# Tuning a minibinder against a bacterial peroxidase

The target is a peroxidase from Pseudomonadota, or possibly one domain of it: MSFLLSSPGTTNLPDVFQKYPKRGIMILHLIDDIMREESPLTDGERELIFTYISGLNSCSFCFHSHVPAATAYGIDESIFGDMKINLDSPKVDKKLQPILIYAKKLTLTPTQVTKADVDAIYAEGWNEQAFFDVVCICCVVNFMNRFVNGVGVDVDPETAHQTGASVLPTIGYSGWAANLEKSLAS

The starting design is a 70-residue minibinder: NMTEEERKKAIELLKAKIEMQKQKLEALEKIDTSKLSKEERREVERKIRGLQASSRYFIKFDTKRIEELQ

The site is mostly helical, and the binder meets it with its second helix. Binder R42, R46 and R49 face a charged patch that includes target D32, R36, E37, E38 and D43. Further along, binder A53 and R56 sit by target A72 and Y73, and binder K60 reaches target E77. Binder S54, Y57 and F58 meet the target's A165, P169 and T170.

All structures and binding outcomes here come from computation, and none has been measured in an experiment. Each variant is built on the best design so far and compared with it. Mutations always refer to the binder.

## The contact face of helix 2

What happens with E4P+Q52L+S54V? The variant is predicted to bind much more weakly than the starting design. Binder E4 and Q52 have no stable target contacts to lose, while S54 shares a backbone-to-backbone hydrogen bond with target P169. Branched valine may crowd that close approach, but the variant cannot be placed reliably on the target, and any of the mutations could be responsible.

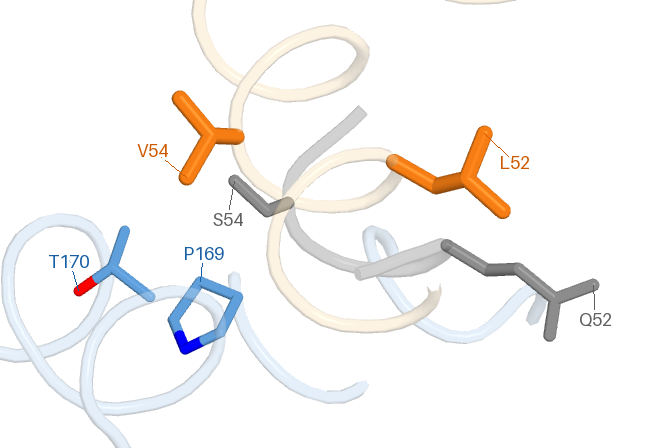
S54V and Q52L near target P169 and T170, with old side chains in gray, new ones in orange and target residues in blue. These views use one predicted model apiece and draw its polar contacts as dashes; only those that persist from model to model count as bonds in the text.

Can glutamine stand in for arginine, as in R56Q? This mutation is predicted to weaken binding. Binder R56 donates a hydrogen bond to the backbone of target A72, and with glutamine the binder's position becomes uncertain. Glutamine can also donate hydrogen bonds, so arginine's reach or positive charge probably matters.

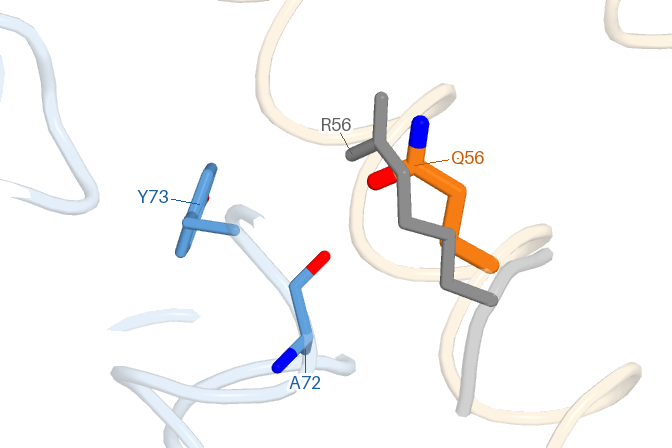
R56Q beside target A72 and Y73.

How does R42Q+A53G+R56M fare? The modelled interaction gets weaker. The mutations remove the charge that pairs with target E38, the methyl group resting against target A72 and Y73, and the hydrogen bond donor facing A72's backbone. Glycine also tends to loosen helices. No dependable binding arrangement emerges, and these possible causes cannot be separated.

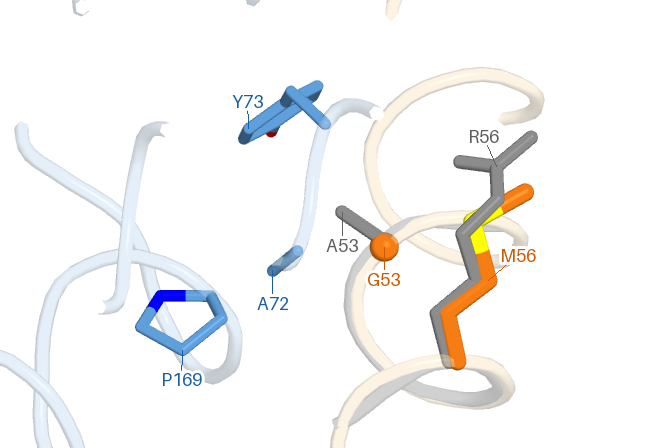
A53G and R56M, overlaid on the earlier design's pose, with target A72, Y73 and P169.

What does R49L do on its own? It is predicted to diminish binding sharply. Binder R49 hydrogen-bonds to the backbone of target R36 and lies against target D43, forming a salt bridge. Leucine can make neither polar interaction, and the variant has no well-defined place on the target. Those interactions seem to outweigh any repulsion from the target's own R46 nearby.

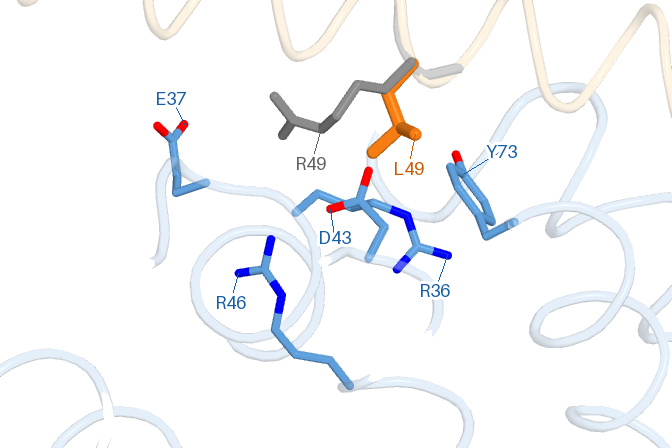
R49L, overlaid on the earlier pose, among target R36, E37, D43, R46 and Y73.

What about G50D+R56Y+F58R? Predicted binding is far weaker. Binder G50 just grazes target Y73 and P169, so aspartate may force a charge into a tight space. The variant also replaces the arginine bonded to target A72 and the aromatic ring lying against target T170. With no trustworthy model of the complex, each remains a possible explanation.

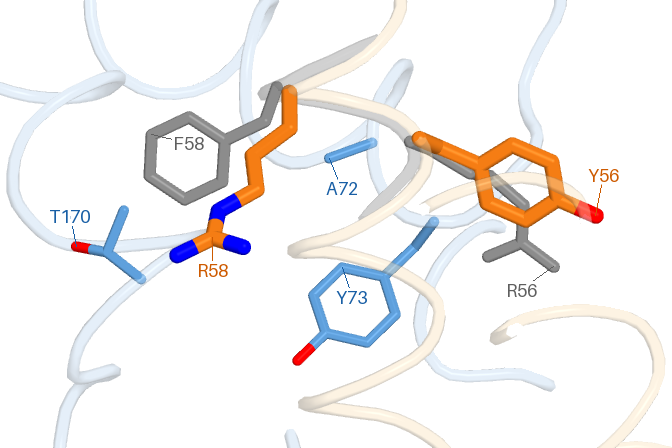
F58R and R56Y, overlaid on the earlier pose, near target A72, Y73 and T170.

Where does S54W+Y57L+K60H lead? The modelled interaction gets much weaker, so the starting design remains the best so far. Tryptophan adds bulk where the binder's backbone meets target P169. Leucine replaces the ring covering target A165 and P169, and histidine, shorter and mostly uncharged, replaces the lysine paired with target E77. Any of these could hurt, and the variant's own contacts are too uncertain to read.

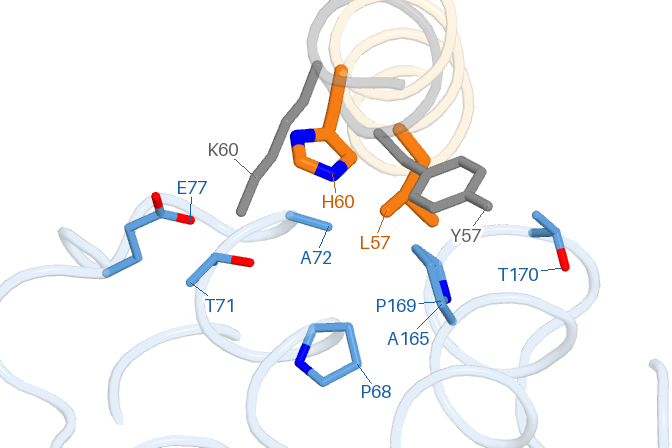
Y57L and K60H, overlaid on the earlier pose, with target residues including T71, E77, A165 and P169.

## Helix 1, away from the target

Does L25F make a difference? It is predicted to strengthen binding greatly, and the variant becomes the best design so far. Neither leucine nor phenylalanine at this helix 1 position keeps contact with the target, although binder R56 now also rests against target G74. The contacts hardly explain so large a gain. The bigger ring may help the binder's own fold hold helix 2 in position.

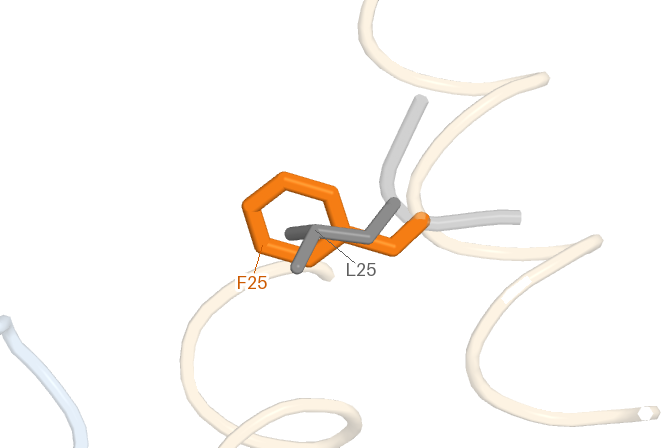
L25F, with no target residue close enough to be drawn.

## Around target T71, E77 and T170

With F25 in place, what does R49M+F58Y+K60G do? This variant is predicted to bind far more weakly. Methionine cannot reproduce binder R49's polar bonds to target R36 and D43, glycine gives up the salt bridge to target E77, and tyrosine adds a hydroxyl near target T170. The binder's placement is unclear. The earlier R49L result makes position 49 a likely contributor, though this variant does not isolate it.

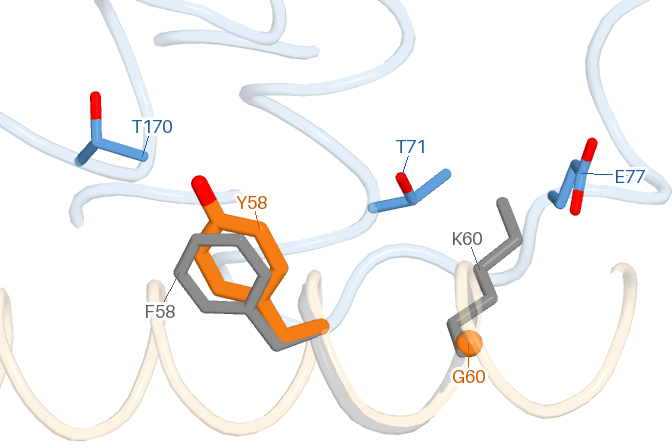
F58Y and K60G, overlaid on the earlier pose, with target T71, E77 and T170.

How about E43I+K60L+K64R? The combination is predicted to boost binding, and all three mutations carry forward. Binder L60 now nestles against target T71, while R64, about a helical turn along, takes over the salt bridge to target E77. Binder position 43 has no lasting target contact before or after, and R42 loses its packing against target E38. Adding a nonpolar contact while keeping a charge pair may explain the gain, but no single mutation can be credited.

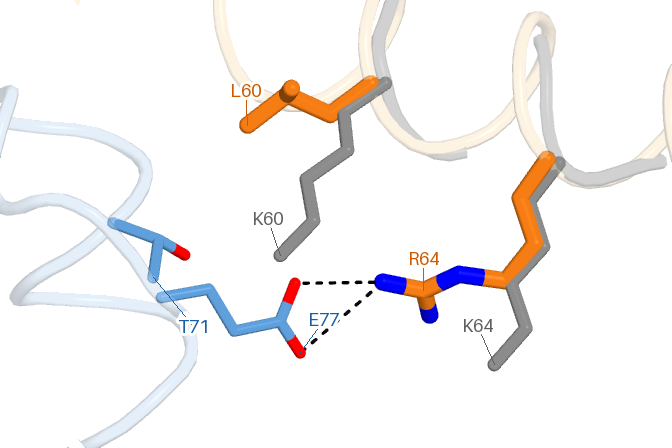
K60L and K64R beside target T71 and E77.

What happens with F58Y alone? Predicted binding is essentially unchanged, and F58 stays. Phenylalanine lies against target T170, whereas tyrosine only brushes it, so close packing here seems to contribute little. This also suggests that the loss with R49M+F58Y+K60G comes from position 49, position 60 or both.

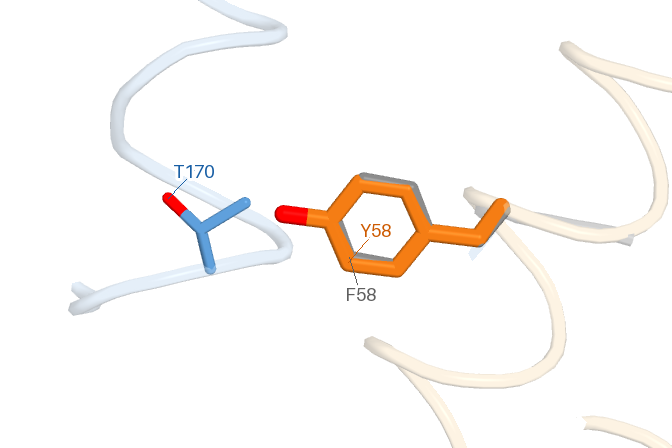
F58Y next to target T170.

How does the site respond to L60Y? The modelled interaction gets weaker. Tyrosine gives up leucine's contact with target T71 and instead leans on target E77 and hydrogen-bonds to it. A new hydrogen bond need not be a net gain, because both partners must give up bonds to water. Here it apparently fails to repay the lost packing.

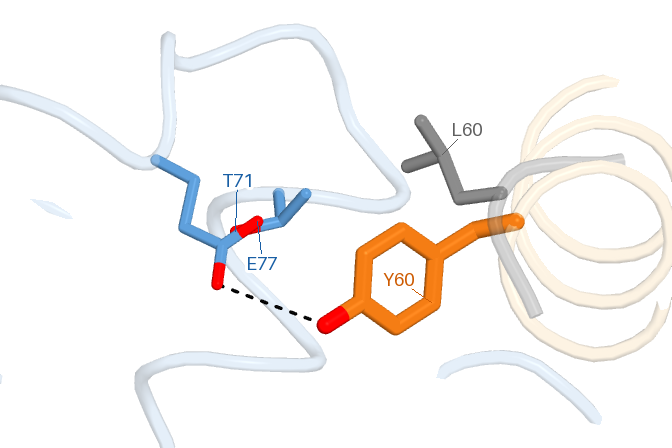
L60Y with target T71 and E77.

## Outlying positions and the rim of the site

What is the effect of K17L, in helix 1? It is predicted to weaken binding. Neither residue makes a lasting contact with the target, so the contacts do not explain the result. An effect on the binder's fold or overall charge is possible.

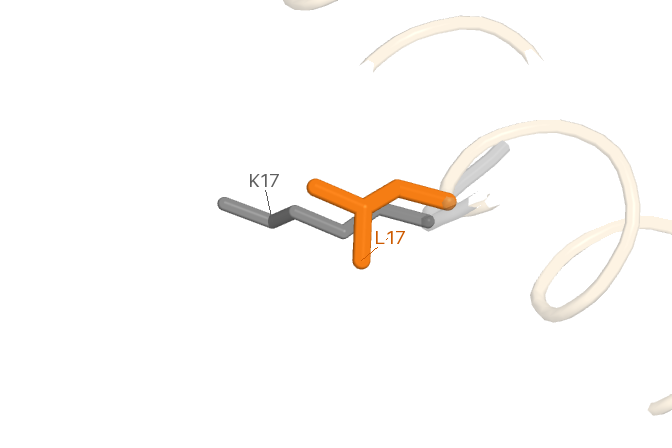
K17L, with no target residue near enough to show.

And E4P by itself? The variant is predicted to bind about as tightly as the best design so far, which keeps E4. Position 4 does not engage the target in either form, and proline is often tolerated near the start of a helix. The loss with E4P+Q52L+S54V therefore more likely comes from its helix 2 mutations, although the background design differs.

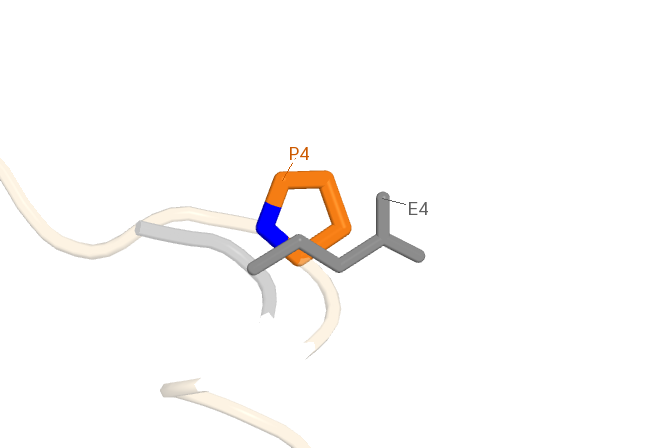
E4P, with no target residue in drawing range.

What does a smaller side chain do in L60V? This mutation is predicted to diminish binding. Valine loses leucine's contact with target T71 and only skims target E77. Elsewhere, the backbone hydrogen bond between binder S54 and target P169 disappears. Together with L60Y, this suggests that leucine's length and shape suit the T71 surface, and that being nonpolar is not enough.

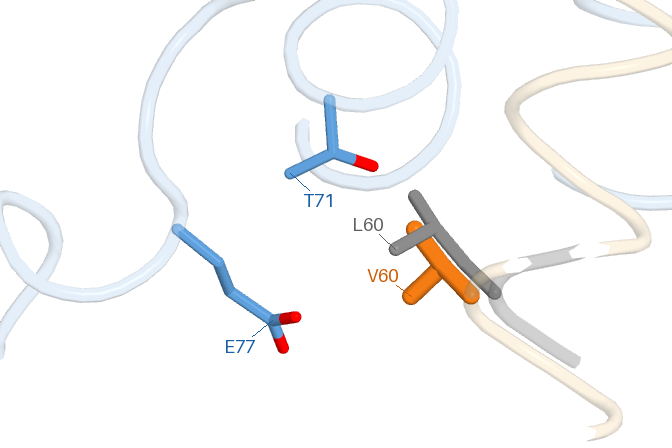
L60V near target T71 and E77.

Does I66V change anything? The modelled interaction stays about the same, and I66 is retained. Valine is one carbon smaller than isoleucine, and neither has a steady partner on the target, which fits the lack of an effect.

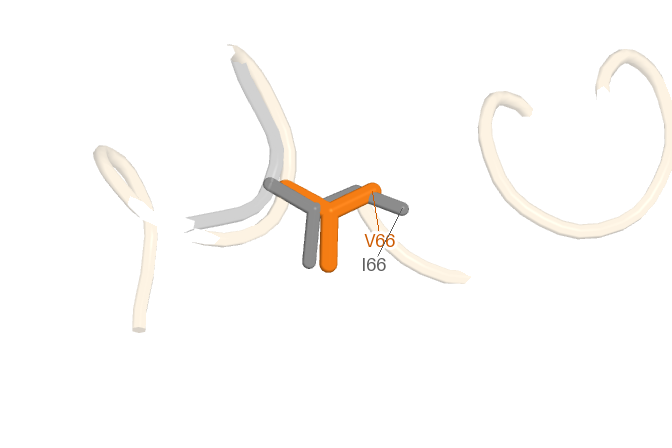
I66V, with no target residue close enough to appear.

## The charged patch around target D32 and E37

What comes of R46K+S54E+R64A? The variant is predicted to bind more tightly and becomes the best design so far. Binder K46 keeps arginine's salt bridges to target D32 and E37 and its contact with target R36, and adds packing against E37. Binder E54 retains the backbone bond to target P169 and now lies against target T170, while binder R49 regains the packing against target D43 seen at the start.

Alanine at binder position 64 gives up the salt bridge to target E77, so that pair is dispensable in this combination. Closer packing elsewhere may account for the gain, though the mutations are not tested separately.

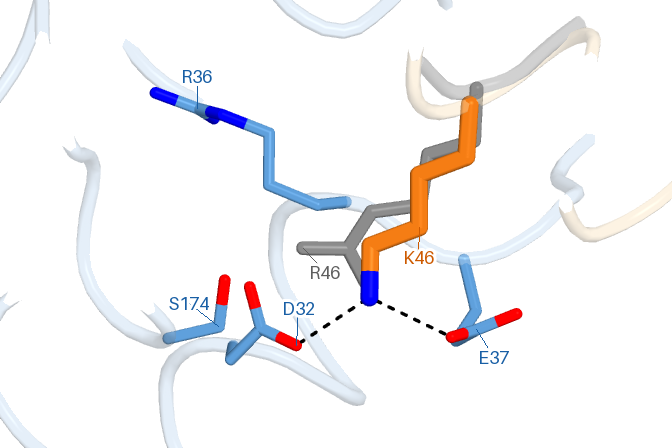
R46K with target D32, R36, E37 and S174.

What does K46A+R56K+F58L do? It is predicted to weaken binding severely and is not kept. Alanine cannot form binder K46's salt bridges to target D32 and E37, and lysine may not match R56's fit against target A72 and G74. Binder F58 by now only grazes target T170, which makes positions 46 and 56 the likelier causes. That remains an inference, since the variant yields no reliable bound structure.

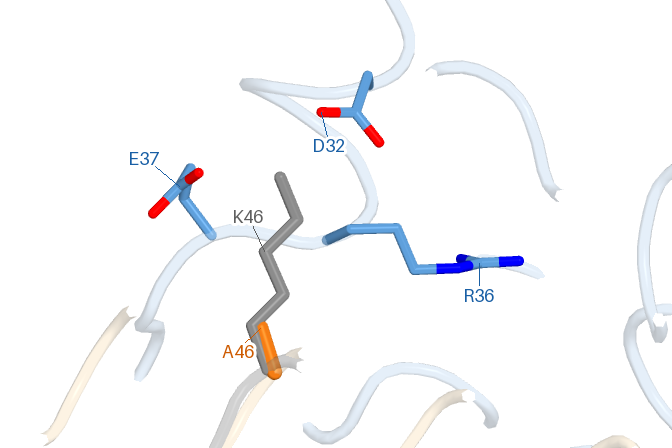
K46A, overlaid on the earlier pose, with target D32, R36 and E37.

## The whole interface

The best design overall carries L25F+E43I+R46K+S54E+K60L+K64A relative to the start: NMTEEERKKAIELLKAKIEMQKQKFEALEKIDTSKLSKEERRIVEKKIRGLQAESRYFILFDTARIEELQ

It is predicted to bind much more tightly than the starting design, and its interface is modelled with confidence.

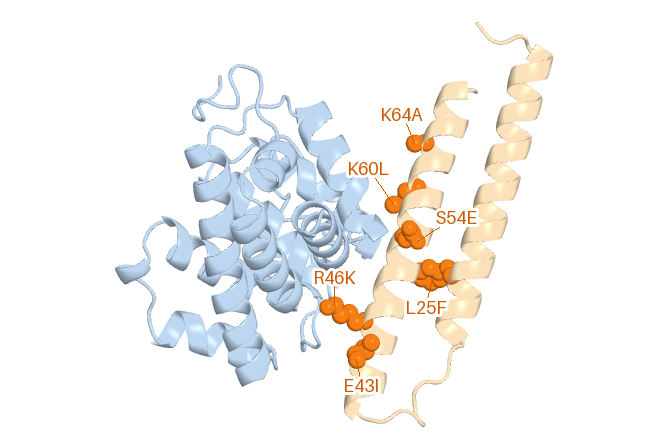
The final complex, with the target in pale blue, the binder in pale orange and side chains that differ from the start as orange spheres.

The predictions favor a helix that presents long, positive side chains to the target's acidic patch. In the final design, binder R42 pairs with target E37, K46 with target D32 and E37, and R49 with target D43 while also bonding to the backbone of target R36. Position 46 accepts arginine or lysine, and the evidence for keeping arginine is clearest at position 49.

Further along, the favored design has a small alanine at binder position 53 against target A72 and Y73, and an arginine at 56 reaching the A72 backbone. Binder E54 and Y57 cover the target's A165, P169 and T170, although positions 53, 54 and 57 are never varied alone. Against target T71, leucine at binder position 60 does better than tyrosine or valine. Away from the interface, the predictions strongly favor phenylalanine over leucine at binder position 25, and prefer lysine to leucine at 17.

The predictions argue against removing the positive charge at binder position 49 or 56, and probably at 46. On the less certain evidence of combined mutations, they also discourage aspartate at position 50 and valine or tryptophan at 54, where the binder passes close to target P169.